User: A histidine sits on a helix in the site this antibody Fv addresses on bacterial large ribosomal subunit protein bL28. What does that surface want from a binder?

Target: MSKCEITGKGPVVKNLVSHSNIKTKTTAQPNVQKKRIFSRSLNAMVRLNIATSALRDMEHVGGFDAYILGTNDATLSKRAMAVKMRIKKKISSKK

Starting Fv: VH: QVQLVQSGAEVKKPGSSVKVSCKASGGSLDQLVIHWVRQAPGQGLEYLGYILMEYGFPNYNEKFKGRVTITADKSTSTAYMELSSLRSEDTAVYYCARSILHDPSQAFKYWGQGTMVTVSS VL: DVVMTQSPLSLPVTLGQPASISCRSSQSLVDYDGDNYLYWFQQRPGQSPRRLIYKASNRSSGVPDRFSGSGSGTDFTLKISRVEAEDVGVYYCMQQDDYPKTFGQGTKLEIK

Modelled complex:
């Protein structure tokens, strides 16, 4: 229903997609959930709609901050971009 | 093309610290990750942590948190690993390795030559 | 931490014969997309590790086709179809499914 705010992936929503897309449904539907995610840099929880695959990718890199910093800006929602920019500011002030 | 060149061998006394460098050449800094891995003599590989080079953002293996500091100099494409409060069991070859974030085909594809750190009285 | 268990730890092999190394993880390494985040490295004596296989079965460029990886979930295998003298060294599996990354203990391959 909602899109992943980090990867931009979500259900394909078309006017009455009935026959050919039904056949490919098993490969296309990301599981997107509302989650509270800890940001080490912000020392705070942030709320984002996140695909299960994105949560798994965060586990691969050991945390949310590295994951979102390394994510292409073009795929981020406005809320996710704002979070990324807050993290960037925090990291820059530590220089 | 892609190359990781590490600093030379070090001999240190217990209680001191060591800083090993890893210069990455032949690639983009975009999404560039430098990992640190060590190997005690005759032993296996042990993961220390990484740094996301573009932002100077480190992440540590919890087992070493508090003793290891990983930093980056983006202008020279060089990562640094500093280990403090050295003990004899920290004697090892320290390696850096290169990944590109979100690209498994690039994960640990290139390795530095290793830096021997010997901790003895 | 994910525990990676290799067997055997010592593998004497006759030149020209096949070799097989097992790696088992304490949890499934399969991600949402069906990929297995399991990697194989070779370390020749006195050298840095060299990646052989990424994502369980993908051979790195420049690695001879006598090396192959297989397995899924928790059980993985590295096979060498015909061992050559240059294959002497220690072989490690590594998981990249969960942080921190962890390695198996290593398998020392020797020519008898």
């Amino acid at each position: 229903m909602s899109k992943c705010e980090i990867t931009g992936k979500g259900p394909v929503v078309k006017n009455l997609v009935s026959h050919s897309n039904i056949k490919t449904k098993t490969t296309a539907q990301p599981n997107v959930q509302k989650k509270r995610i800890f940001s080490r840099s912000l020392n705070a929880m942030v709320r984002l709609n996140i695909a299960t695959s994105a949560l798994r990718d965060m586990e691969h890199v050991g945390g949310f901050d590295a994951y979102i910093l390394g994510t292409n800006d073009a795929t981020l929602s406005k809320r996710a971009m704002a979070v990324k920019m807050r993290i960037k500011k925090k990291i820059s002030s530590k220089k | 093309q892609v190359q990781l060149v590490q600093s030379g061998a070090e001999v240190k006394k217990p209680g001191s610290s060591v800083k090993v460098s890893c210069k990455a050449s032949g690639g983009s800094l975009d999404q560039l990750v430098i990992h640190w891995v060590r190997q005690a003599p005759g032993q296996g590989l042990e993961y220390l942590g990484y740094i996301l080079m573009e932002y100077g953002f480190p992440n540590y293996n919890e087992k070493f948190k508090g003793r290891v500091t990983i930093t980056a100099d983006k202008s020279t494409s060089t990562a640094y690993m500093e280990l403090s409060s050295l003990r004899s069991e920290d004697t090892a070859v320290y390696y850096c390795a290169r990944s590109i974030l979100h690209d498994p085909s690039q994960a640990f594809k290139y390795w530095g030559q290793g830096t021997m750190v010997t901790v003895s009285s | 931490d994910v525990v990676m268990t290799q067997s055997p730890l010592s593998l004497p092999v006759t030149l020209g014969q096949p070799a097989s190394i097992s790696c088992r993880s304490s949890q499934s390494l399969v991600d949402y997309d069906g990929d297995n985040y399991l990697y194989w490295f070779q370390q020749r004596p006195g050298q840095s590790p060299r990646r052989l296989i990424y994502k369980a079965s993908n051979r790195s460029s420049g690695v001879p086709d006598r090396f192959s990886g297989s397995g899924s979930g928790t059980d993985f295998t590295l096979k060498i179809s015909r061992v050559e003298a240059e294959d002497v060294g220690v072989y490690y599996c590594m998981q990249q499914d969960d942080y921190p990354k962890t390695f198996g203990q290593g398998t020392k391959l020797e020519i008898k």

Model: Every structure and binding effect here is computed, not measured. Numbering runs sequentially along each chain. Binder residues carry VH or VL; unlabelled residues, like that histidine, H60, are the target's.

User: Can I order VL D31G + VL K101A without worrying about losing binding?

Model: Yes, predicted binding holds steady. VL D31 only grazes R56 and H60, and glycine still brushes R56. Alanine loses VL K101's hydrogen bond to the H60 backbone, but new bonds from VH H102 to T71 and the Y67 backbone may compensate. The starting design stays.

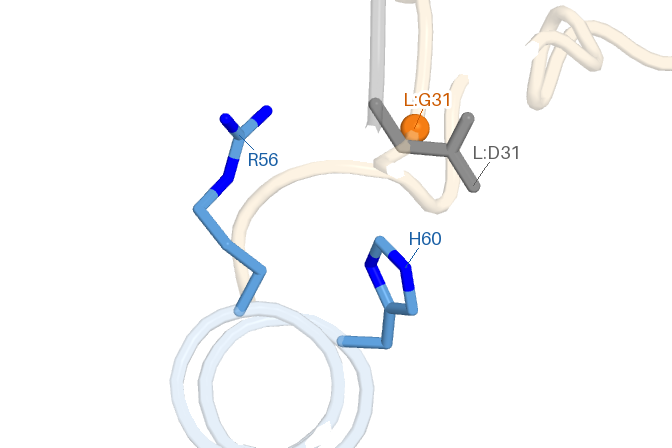
VL D31G near R56 and H60, with the old side chain gray, the new one orange and target residues blue. Here and below, any dashes link polar atoms that lie close in one sampled model; the text follows the consensus of the predictions, so the two can differ.

User: Tell me whether VH Y55F + VH L101I binds the target better or worse than the best design so far.

Model: Worse, by prediction. VH Y55 rests against L69 and K88, and VH L101 against V61 and G70. The mutant cannot be placed reliably, so the cost could lie in the missing hydroxyl, the shifted branching or both.

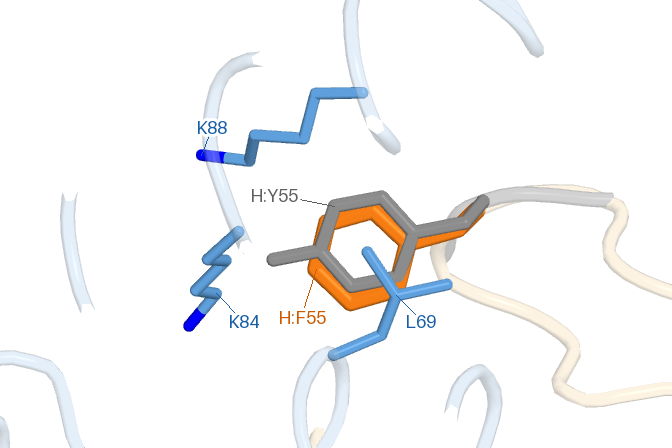
VH Y55F beside L69, K84 and K88.

User: VH F57L: keep or toss?

Model: Toss; predicted binding falls sharply. VH F57 lies across R40, D65, A66, L69 and I91. Leucine yields no trustworthy complex, suggesting that this patch needs a broad, flat ring as well as hydrophobicity.

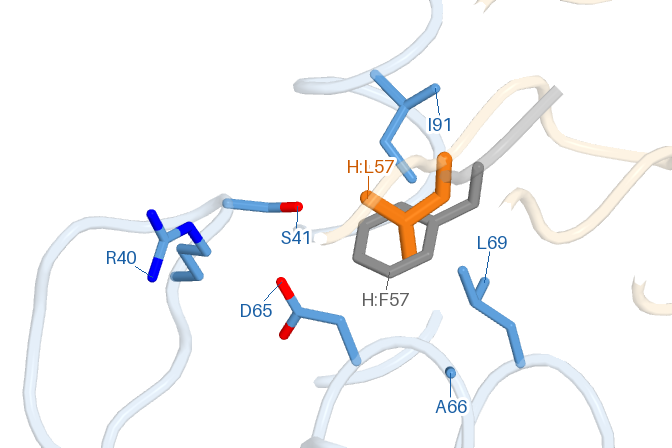
VH F57L among R40, D65, A66, L69 and I91.

User: Can I order VH L52I + VH P58Y without losing binding?

Model: No, binding is expected to drop steeply. VH L52 touches L69, and the backbone of VH P58 hydrogen-bonds to R40. The mutant's placement is uncertain. Losing proline's rigidity or adding isoleucine's branch near the backbone could disturb this loop, CDR-H2.

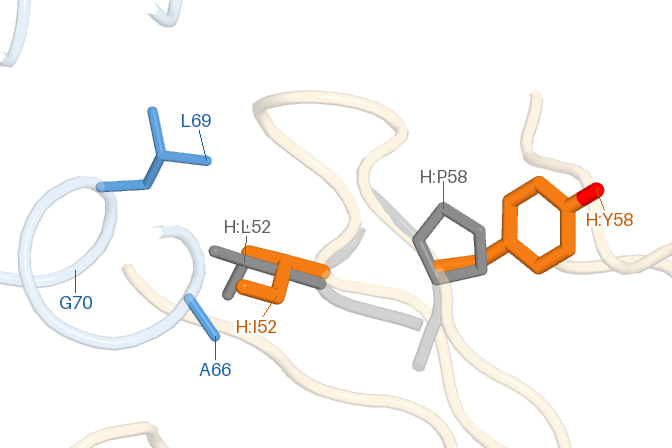
VH L52I + VH P58Y with A66, L69 and G70.

User: Tell me whether VH F57V + VL S28E binds better or worse.

Model: Far worse in the prediction, with no dependable binding arrangement. VL S28 has no stable target contact, whereas valine removes the broadly engaged VH F57 ring. That is the likelier cause, given the leucine result, though the added charge is untested alone.

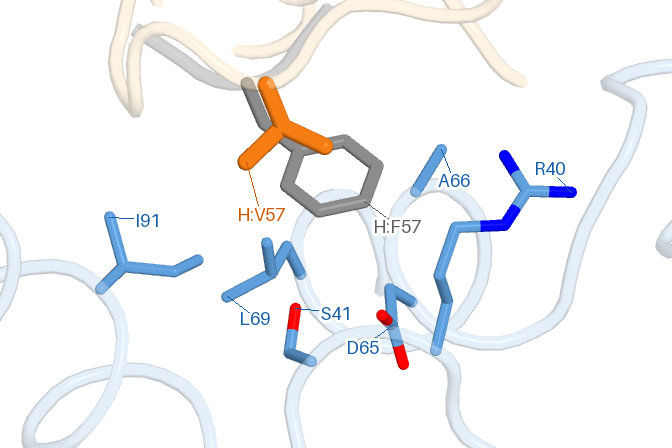
VH F57V facing R40, D65, A66, L69 and I91.

User: Keep or toss VH F57Y + VL Y37W?

Model: Either; modelled binding is about equal. VH Y57 preserves the ring's packing and adds a hydrogen bond to R40, while VL W37 leans on H60 as tyrosine does. Both aromatic replacements appear tolerated, but neither is carried forward.

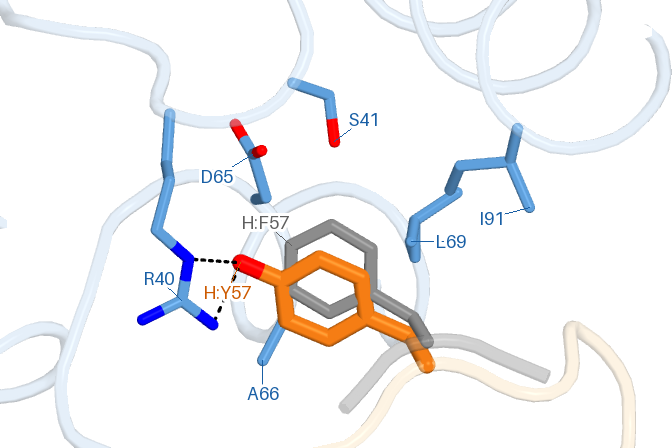
VH F57Y with R40, D65, A66, L69 and I91.

User: Can I order VH F57Y + VL Y99T and expect binding to hold?

Model: No, predicted binding is much weaker, with no credible placement. VL Y99 covers V61 and G62 and shares a backbone hydrogen bond with E59. Since the previous mutant tolerates VH F57Y, suspicion falls on the smaller threonine.

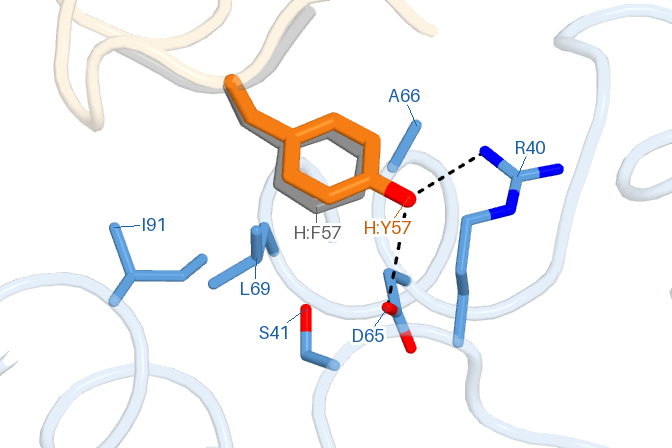
VH F57Y near R40, D65, A66, L69 and I91.

User: Is VL D97F better or worse than the best design so far?

Model: Better, by prediction, and it is carried forward. Phenylalanine gives up aspartate's salt bridge with R56 but packs against R56 and H60, retaining the backbone hydrogen bond to H60. Neighbouring VL D98 takes over the salt bridge, so the loop seems to gain packing without sacrificing charge pairing.

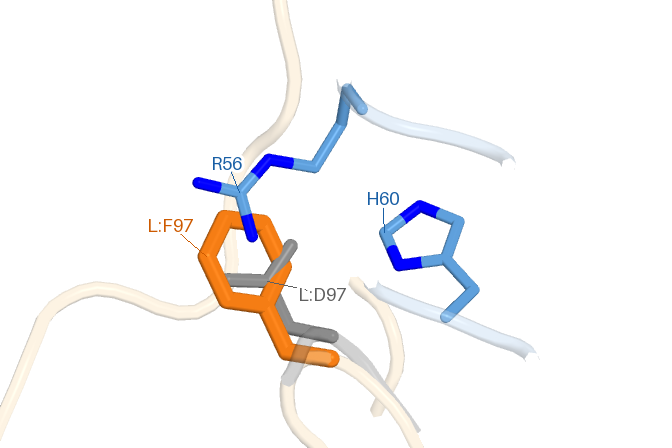
VL D97F beside R56 and H60.

User: VL F97S + VL Y99L: keep or toss?

Model: Toss; computed binding worsens greatly, and the complex is unresolved. The mutant removes one ring from R56 and H60 and another from G62. Serine and leucine probably cover too little of that surface, though their effects cannot be separated.

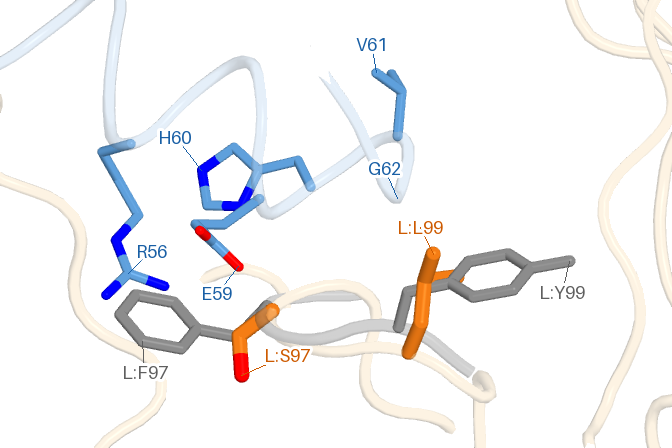
VL F97S + VL Y99L laid onto the earlier design's pose, with R56, E59, H60, V61 and G62.

User: Can I order VH Q31N + VH F57Y without giving up binding?

Model: Yes, binding is predicted to improve, and both are kept. VH N31 retains glutamine's packing and hydrogen bond at the G70 backbone. VH Y57 adds hydrogen bonds to R40 and D65 and packing against R40, while VH H102 replaces VH L101 against G70. A hydroxyl plausibly suits the patch's charged rim, but earlier VH F57Y mutants show no gain, so the credit belongs to the pair.

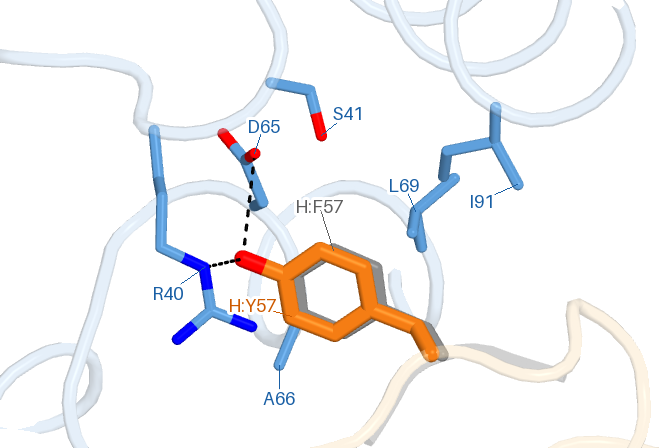
VH F57Y amid R40, D65, A66, L69 and I91.

User: Tell me whether VH Y55V leaves the Fv binding the target better or worse than the best design so far.

Model: Worse, as modelled. Tyrosine spans L69 and K88, while valine reaches only L69. VH L52 also loses L69, and VH Y57 loses its R40 packing and D65 hydrogen bond, suggesting that the larger side chain supports its neighbours.

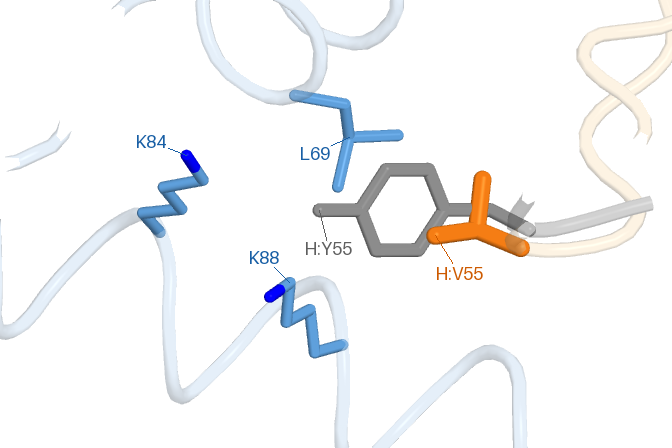
VH Y55V near L69, K84 and K88.

User: Keep or toss VH Y57D + VL Q96A?

Model: Toss; expected binding is far weaker, with no reliable placement. VL Q96 only skims H60, so the likelier problem is aspartate, which removes the VH Y57 ring and would put negative charge near D65 and hydrophobic L69 and I91.

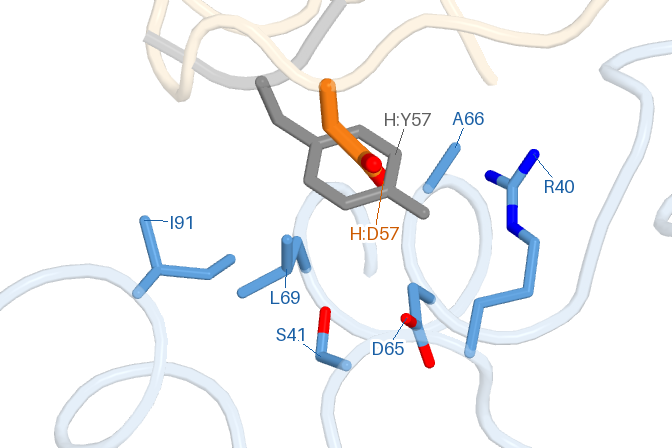
VH Y57D among R40, D65, A66, L69 and I91.

User: Can I order VL K101P without worrying about binding?

Model: Yes, predicted binding improves, and proline joins the best design so far. Lysine hardly reaches H60 and proline makes no lasting contact, so contacts do not explain the gain. Proline may steady the CDR-L3 backbone.

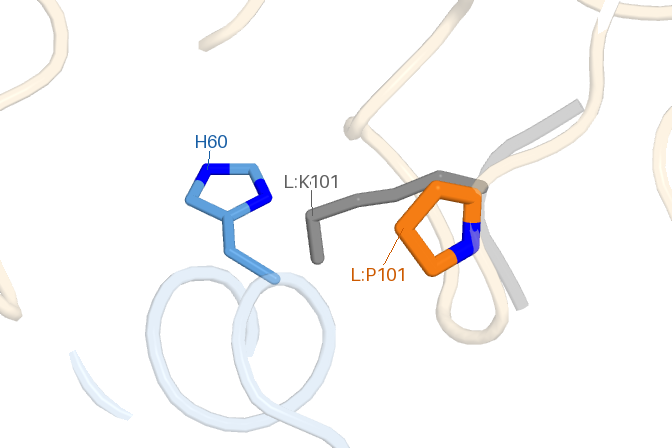
VL K101P near H60.

User: Tell me whether VL Q96N + VL F97D binds better or worse.

Model: Worse, by prediction. Either amide at VL 96 merely brushes H60. VL D97 reclaims the R56 salt bridge, but VL D98 loses it, and the ring's packing against R56 and H60 disappears. This fits the earlier preference for phenylalanine, although asparagine may contribute.

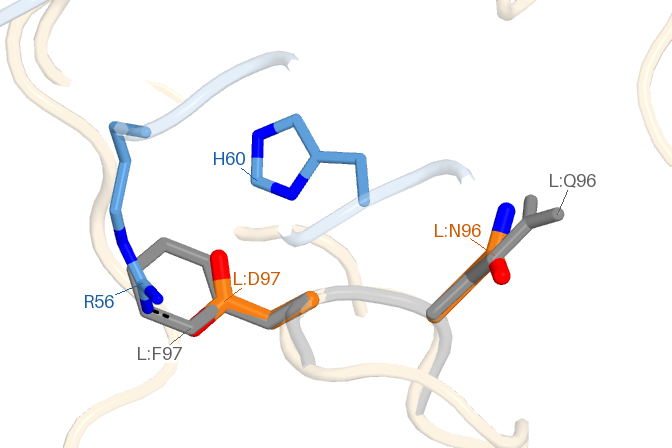
VL Q96N + VL F97D beside R56 and H60.

User: VL Y99T alone: keep or toss?

Model: Toss; modelled binding worsens. Threonine hydrogen-bonds to the E59 and G62 backbones and still touches G62, but lacks tyrosine's packing against V61. The VH N59 bond to V61 and the VL D98 salt bridge also go. Small polar contacts apparently cannot replace the ring.

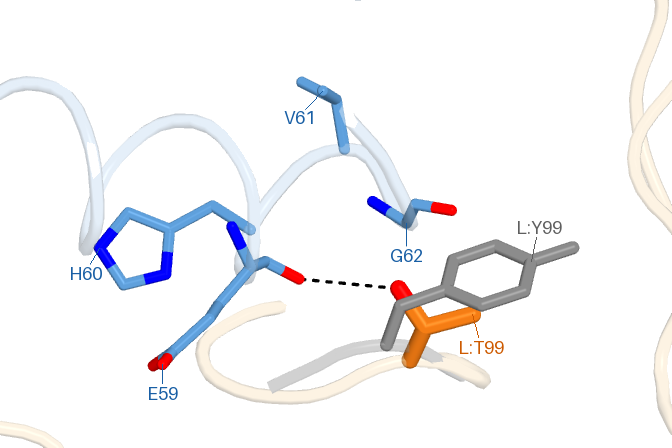
VL Y99T with E59, H60, V61 and G62.

User: Can I order VH H102F + VL Y37R without losing binding?

Model: Yes, binding is expected to improve, and both are kept. VH F102 gives up histidine's hydrogen bond to the Y67 backbone but packs against V61 as well as Y67 and G70. VL R37 lies against H60 as tyrosine does, now joined by VL D31. A less polar ring may suit V61, and arginine can stack with histidine, but neither replacement is isolated.

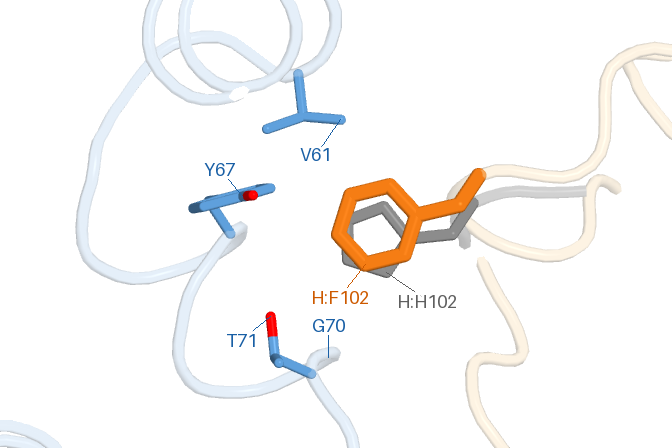
VH H102F beside V61, Y67, G70 and T71.

User: Is VL D31V + VL R37H better or worse?

Model: Worse, as computed. VL D31 hydrogen-bonds to H60 and packs against it, while valine scarcely reaches it. VL H37 maintains contact with H60. Losing aspartate's interactions may outweigh relieving its repulsion with target D57, though removing arginine could also matter.

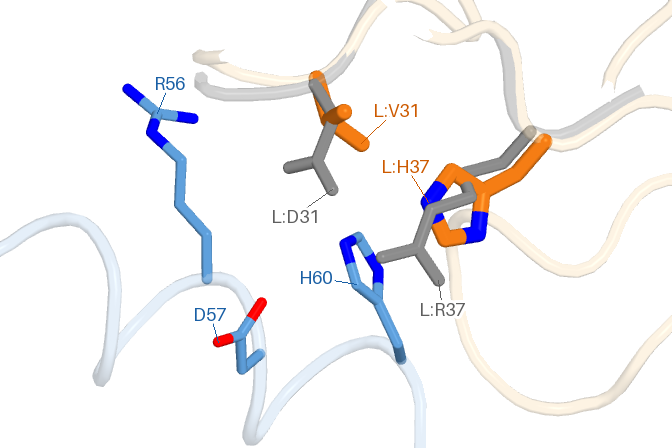
VL D31V + VL R37H with target R56, D57 and H60.

User: Which design is best overall, and what does this target want?

Model: The best carries VH Q31N + VH F57Y + VH H102F + VL Y37R + VL D97F + VL K101P. It is predicted to bind far better than the start, with a confidently modelled interface.

Final Fv: VH: QVQLVQSGAEVKKPGSSVKVSCKASGGSLDNLVIHWVRQAPGQGLEYLGYILMEYGYPNYNEKFKGRVTITADKSTSTAYMELSSLRSEDTAVYYCARSILFDPSQAFKYWGQGTMVTVSS VL: DVVMTQSPLSLPVTLGQPASISCRSSQSLVDYDGDNRLYWFQQRPGQSPRRLIYKASNRSSGVPDRFSGSGSGTDFTLKISRVEAEDVGVYYCMQQFDYPPTFGQGTKLEIK

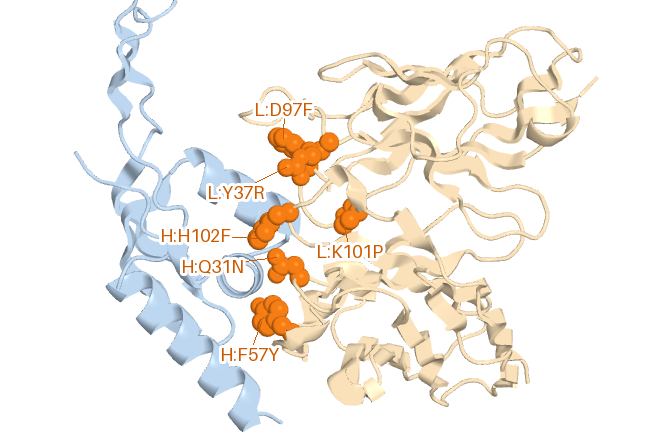
The final complex, with the target pale blue, the binder pale orange and side chains that differ from the start as orange spheres.

The predictions favor aromatic coverage of two patches. Around L69, they prefer tyrosine at VH 55 and a ring at VH 57, where tyrosine can also bond to R40 and D65, alongside VH L52 and VH P58. From R56 to G62, they prefer VL F97 and VL Y99, with VL D98 supplying the salt bridge and proline nearby at VL 101.

H60 is further enclosed by VL D31 and VL R37, VH F102 covers V61 and Y67, and VH N31 bonds to the G70 backbone, though support for these comes from paired replacements. VH Y50 and VH N59 hydrogen-bond to the target backbone around V61.

The predictions disfavor small or nonaromatic side chains at VH 55, VH 57, VL 97 and VL 99. Even conservative pairs such as VH Y55F + VH L101I can cost predicted binding, and a new salt bridge or hydrogen bond does not appear to repay the loss of a well-packed ring.